Biochemist: The target is DNA polymerase III subunit theta: MKHNLARLPQEEMDKVNVDLAAAGVAFKERYNMPVIAEAVEREQPEHLRGWFRERLIAHRLASVNLSRLPYEPKVK

The starting minibinder is: SEKAIFEFFADKIGKAADRVELVAESTSDKKERRQARDLVRRIRRTMNEHLASDDFKPARKKMNEFFDEIEKFLQ

The two are predicted to dock like this:
Amino acid sequence: MKHNLARLPQEEMDKVNVDLAAAGVAFKERYNMPVIAEAVEREQPEHLRGWFRERLIAHRLASVNLSRLPYEPKVK
Amino acid sequence: SEKAIFEFFADKIGKAADRVELVAESTSDKKERRQARDLVRRIRRTMNEHLASDDFKPARKKMNEFFDEIEKFLQ
Repeated sequence: MKHNLARLPQEEMDKVNVDLAAAGVAFKERYNMPVIAEAVEREQPEHLRGWFRERLIAHRLASVNLSRLPYEPKVK
Repeated sequence: SEKAIFEFFADKIGKAADRVELVAESTSDKKERRQARDLVRRIRRTMNEHLASDDFKPARKKMNEFFDEIEKFLQ
């Protein structure tokens, strides 16, 4: 209510928030912090749960690929 | 590498902070504006400090808190 005029792109904001929640799950999983991905998915708006799953998969893959890449050749 | 993984997630937090700042610019609620500006300042300070120092372990806990704080703020 108090944000209606300031939230003209509401659907875009909702999708970004869902993407952030998925990134948060991937982050917690990467560092072995307690998280249940299905519980977080159920907190998302129903019409955006597919988007959540797609973004979670993407964030997980990015994290795995970055851990395997030798882009930062450290001498030590 | 741990730096690359940390930077990947820090980038997501940074972009989320930009969105919080947009809320601060558009809200008519003085308390919400102050809360948004304070959160953005804390996030940006933390990112600058930890990227410069390569000290990631304490930053992981702060990153987790920022994910939670941003999500609550934008709900």

All structures and outcomes here come from computed predictions, with no affinity measured.

How does the binder fare with R19Q in helix 1 and N64G in helix 3?

Structural biologist: Predicted affinity is far lower. In the parent sequence, R19 rests against target V16, while N64 hydrogen-bonds to target K28 and touches M33. The mutant has no reliable pose. Glycine may both remove contacts and loosen the helix, but neither replacement can be singled out.

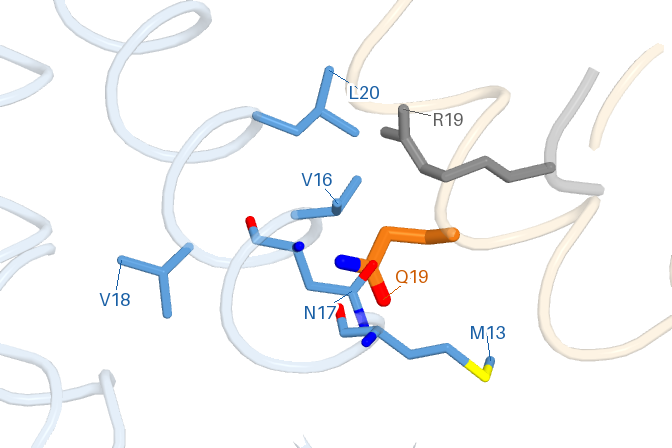
R19Q overlaid on the parent pose near target M13, V16, N17, V18 and L20, with the old side chain gray, the new orange and target residues blue. The close-ups each come from a single predicted structure, whose polar contacts are dashed; the text counts only contacts that most of the models share.

Biochemist: What about E71N, in helix 3?

Structural biologist: It ranks about the same and is not kept. E71 lies against target L20 and A21; the shorter, neutral asparagine only grazes those and N17. The negative charge appears dispensable.

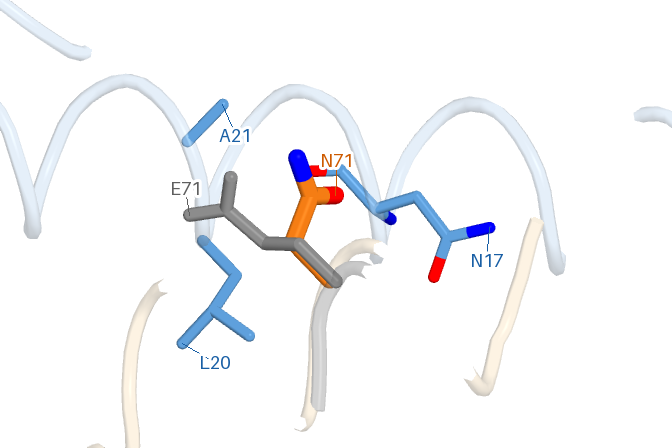
E71N beside target N17, L20 and A21.

Biochemist: And F9I, in helix 1?

Structural biologist: That mutant ranks far lower. The F9 ring sits against target A26, F27 and S63, and with isoleucine the binder cannot be placed confidently. A shorter, branched side chain probably cannot fill the ring's space.

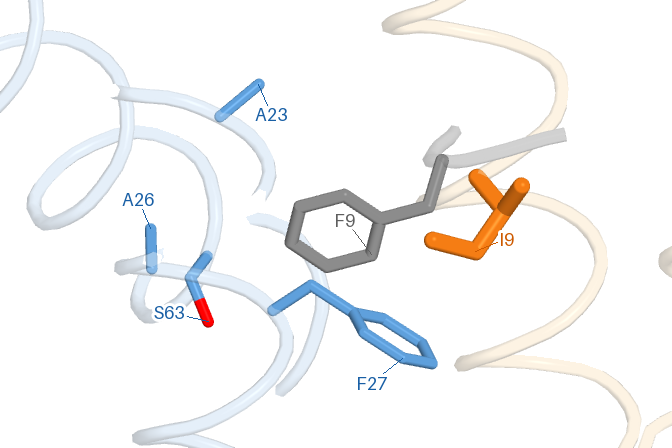
F9I with target A23, A26, F27 and S63.

Biochemist: What does F8Y do next door?

Structural biologist: Predicted affinity is higher, so this becomes the parent sequence. Tyrosine keeps phenylalanine's contacts with target A62 and L66, and adds packing and a hydrogen bond with H59. Its hydroxyl seems to suit the polar edge of this hydrophobic patch. Elsewhere, binder F9 gains contact with target A23, while binder N64 loses its hydrogen bond to target K28.

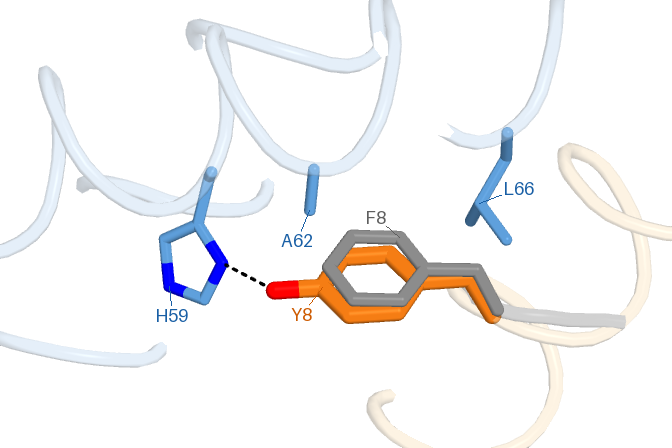
F8Y with target H59, A62 and L66.

Biochemist: How about E2F, at the start of helix 1?

Structural biologist: It ranks far lower. E2 forms a salt bridge with target R30 and a hydrogen bond with Y31. A phenylalanine side chain can make neither, which may contribute, but there is no dependable pose to inspect.

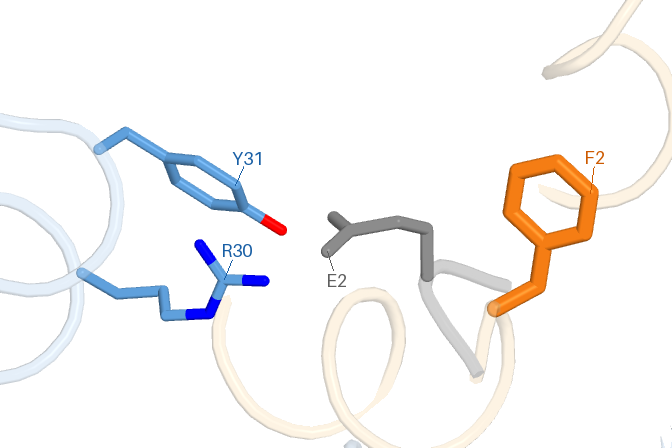
E2F overlaid on the parent pose near target R30 and Y31.

Biochemist: Suppose S1I, in the terminal loop, accompanies F67W in helix 3?

Structural biologist: Predicted affinity is much lower. Position 1 trades a backbone hydrogen bond with target L66 for contact with S67. Tryptophan touches the same target residues as F67: L20, A23, G24 and F27. Binder R19 gains target M13, but binder A4, F9 and I70 lose target L66, A23 and L20, respectively. The larger ring may disturb the fit, though S1I could also be responsible.

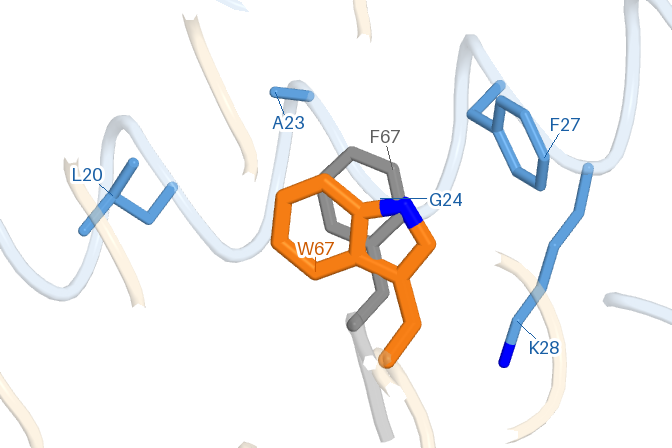
F67W with target L20, A23, G24, F27 and K28.

Biochemist: What happens with A16G, in helix 1, plus E71N?

Structural biologist: The pair ranks higher, and both join F8Y in the parent sequence. A16 leans on target L20, which glycine only brushes. N71 keeps glutamate's contact with target A21 and adds a hydrogen bond to its backbone. Binder N64 regains its bond to target K28 and touches F27, and binder R19 reaches target M13. Meanwhile, binder F67 and I70 leave target L20, and binder F9 leaves target A23. Removing a methyl group may let the helices settle differently. E71N alone makes little difference to the starting design, but A16G is never isolated, so the credit belongs to the pair.

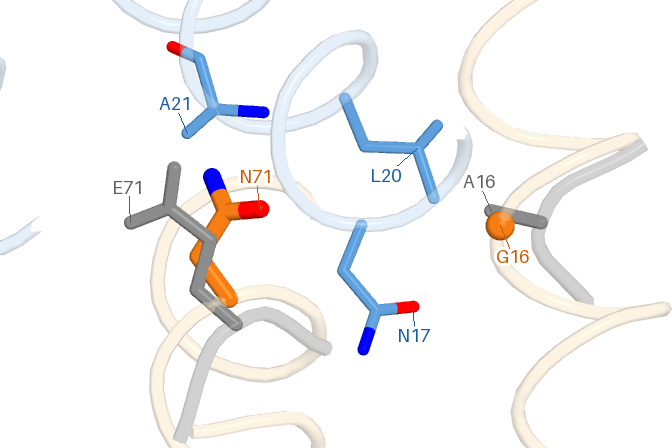
A16G and E71N with target N17, L20 and A21.

Biochemist: And R19F?

Structural biologist: Far lower predicted affinity. R19 now lies along target M13 and V16 and hydrogen-bonds to N17. Phenylalanine yields no trustworthy pose, perhaps because it lacks arginine's flexible stem and polar tip.

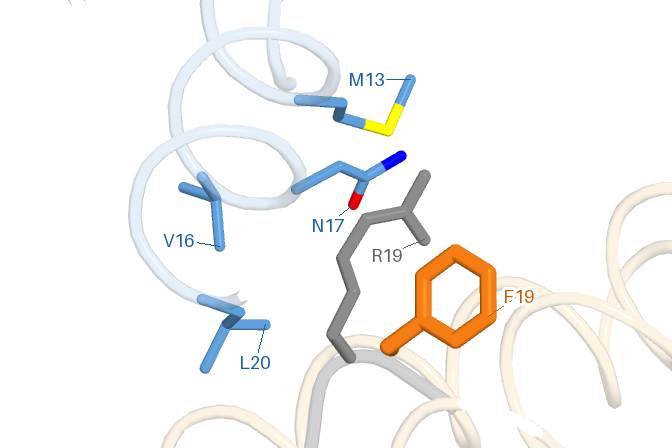
R19F overlaid on the parent pose near target M13, V16, N17 and L20.

Biochemist: Where does E2L with N64D rank?

Structural biologist: Far lower than the parent sequence. Leucine gives up the bonds to target R30 and Y31, making a backbone hydrogen bond to target E72 instead. D64 forms a salt bridge with target K28 and keeps M33 but loses F27, and binder N71 loses its bond to target A21. A new salt bridge evidently does not guarantee a gain, though either replacement could cause the drop.

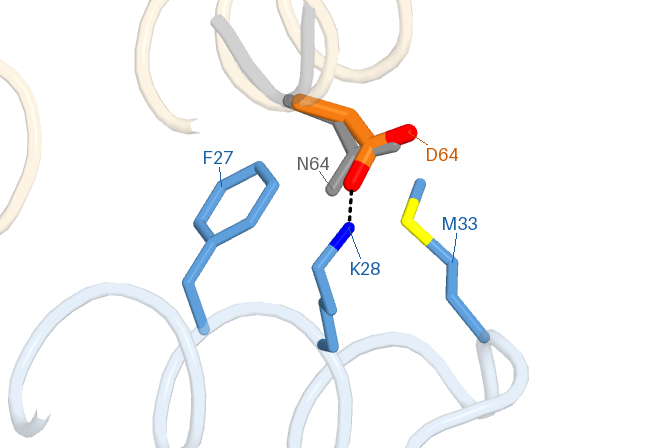
N64D with target F27, K28 and M33.

Biochemist: What if E2H is combined with R19F?

Structural biologist: Predicted affinity is lower. Histidine loses glutamate's bonds and finds no stable partner. F19 still touches target M13 and V16, without the hydrogen bond to N17. Those lost polar contacts may account for the decline, but they do not explain why it is milder than with R19F alone.

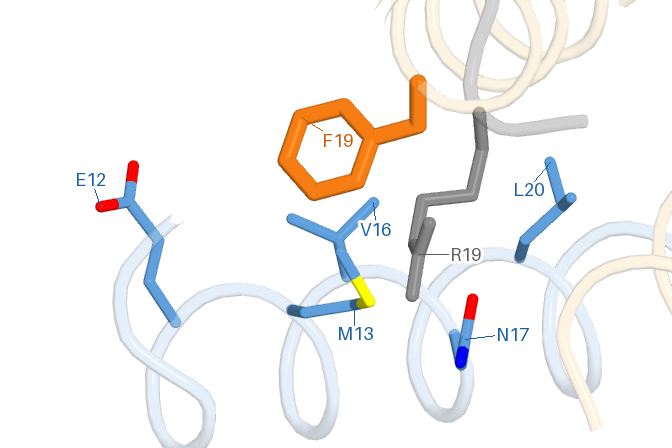
R19F with target E12, M13, V16, N17 and L20.

Biochemist: And E2R with I5M, both in helix 1?

Structural biologist: The ranking is essentially unchanged, and the parent sequence stays. R2 makes no lasting target contact. I5 touches target R30, L66 and S67, whereas methionine touches R30, Y31, S63 and S67. That packing may offset the loss of glutamate's bonds; either way, the salt bridge seems dispensable in this combination.

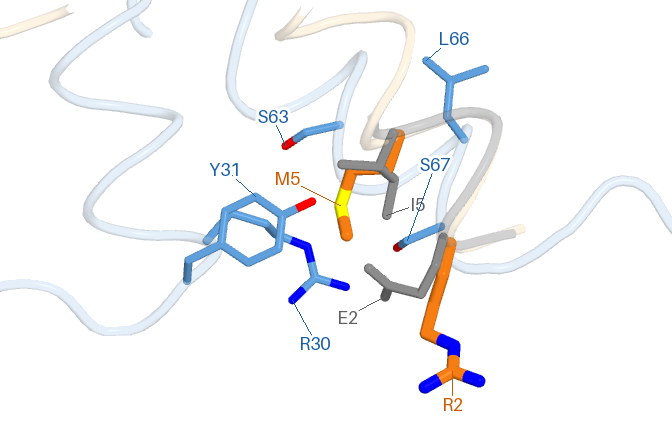
E2R and I5M with target R30, Y31, S63, L66 and S67.

Biochemist: How do R19L and N64P fare together?

Structural biologist: They rank much lower, with no convincing pose. Leucine cannot reproduce arginine's hydrogen bond to target N17, nor proline asparagine's to target K28. Proline may also distort helix 3, but the effects cannot be separated.

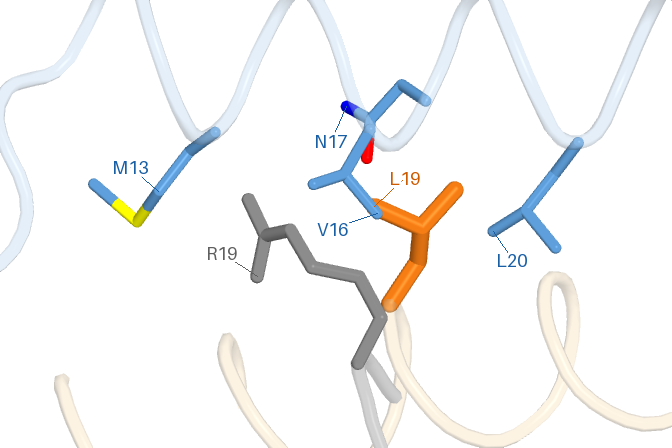
R19L overlaid on the parent pose near target M13, V16, N17 and L20.

Biochemist: What about F9Y?

Structural biologist: Predicted affinity is about level, so F9 stays. Tyrosine keeps the ring against target A26 and F27 and turns the S63 contact into a hydrogen bond, while binder I5 loses target R30. Taken with F9I, this suggests the aromatic ring is what matters.

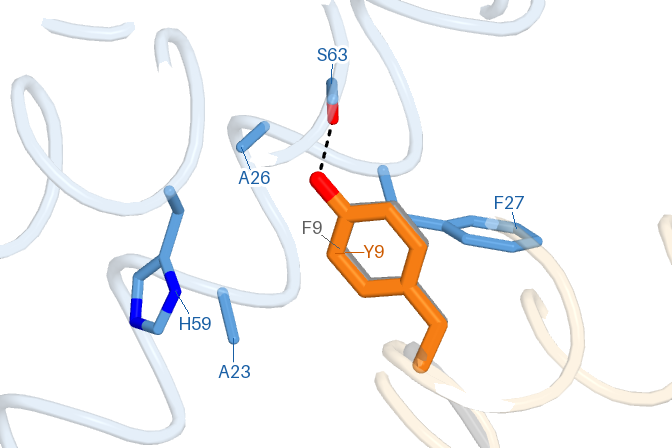
F9Y with target A23, A26, F27, H59 and S63.

Biochemist: And Y8W?

Structural biologist: This mutant ranks lower. Tryptophan preserves tyrosine's hydrogen bond to target H59 and its contacts with A62 and L66, and also presses against H59. However, binder I5 loses target R30, and binder N71 its bond to target A21. The extra bulk may shift the whole binder.

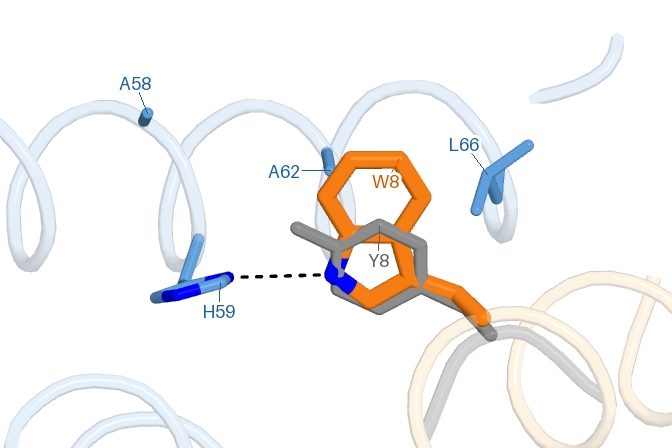
Y8W with target A58, H59, A62 and L66.

Biochemist: What does the replacement R19V do?

Structural biologist: Predicted affinity is far lower, and the pose is uncertain. Valine is probably too short to span target M13 and V16 as arginine does. Its side chain also cannot hydrogen-bond to N17 and suits helices less well.

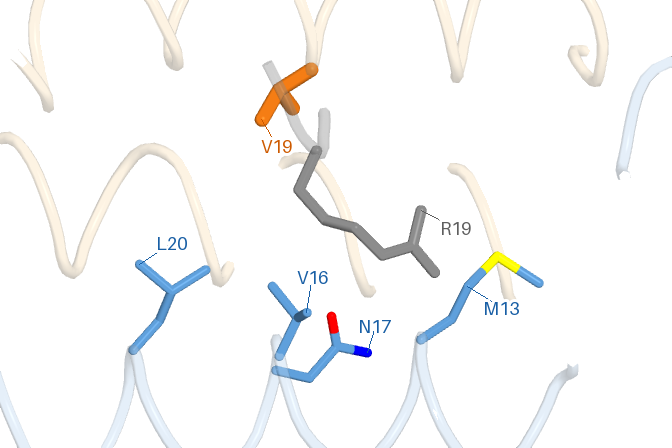
R19V overlaid on the parent pose near target M13, V16, N17 and L20.

Biochemist: How about Y8R together with D68E in helix 3?

Structural biologist: It ranks lower. R8 retains the bond to target H59 and contacts with A62 and L66, but sits near positively charged target R55. Binder K12 also approaches R55, while gaining a salt bridge with target D19. E68 keeps aspartate's salt bridge to target K28 and adds packing there, and binder N71 loses its bond to target A21. Charge repulsion is a plausible cause, although neither replacement is isolated.

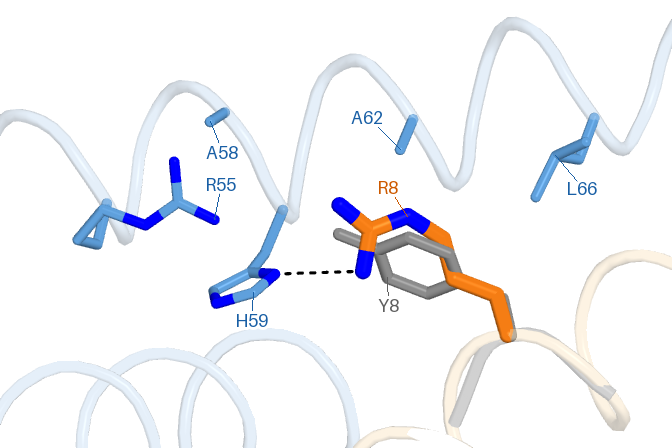
Y8R with target R55, A58, H59, A62 and L66.

Biochemist: Which design ranks highest overall?

Structural biologist: The one carrying F8Y, A16G and E71N, with a confidently modelled interface and far higher predicted affinity than the start: SEKAIFEYFADKIGKGADRVELVAESTSDKKERRQARDLVRRIRRTMNEHLASDDFKPARKKMNEFFDEINKFLQ

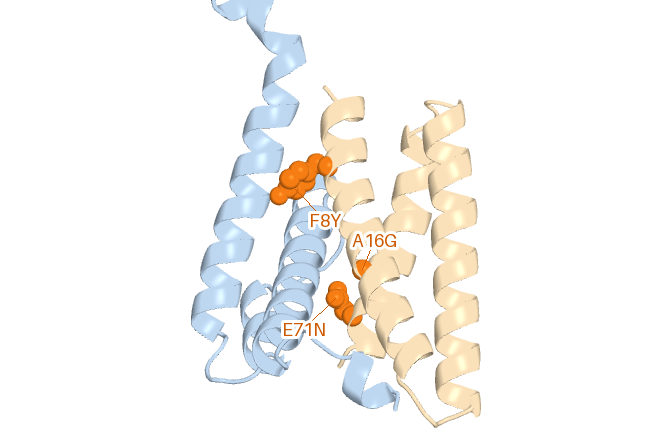
The final complex, with the target pale blue, the binder pale orange and the replacements F8Y, A16G and E71N as orange spheres.

Biochemist: So what does this target want from a binder?

Structural biologist: The predictions favor aromatic packing bordered by polar contacts. On binder helix 1, that means tyrosine at 8 for target H59, A62 and L66, phenylalanine or tyrosine at 9 for target A26 and F27, and a hydrophobic side chain at 5. Arginine at 19 serves target M13, V16 and N17, and every mutant replacing it ranks lower. Glutamate at 2 suits target R30 and Y31, although E2R with I5M is tolerated.

On helix 3, they favor F67 against target A23, G24 and F27, with N64 and an acidic residue at 68 facing target K28. Asparagine at 71, paired with glycine at 16, bonds to the backbone of target A21.

They disfavor isoleucine at 9, tryptophan at 8, and hydrophobic replacements at 2 or 19. Arginine at 8, tryptophan at 67, and glycine, proline or aspartate at 64 also look risky, though that evidence comes only from double mutants.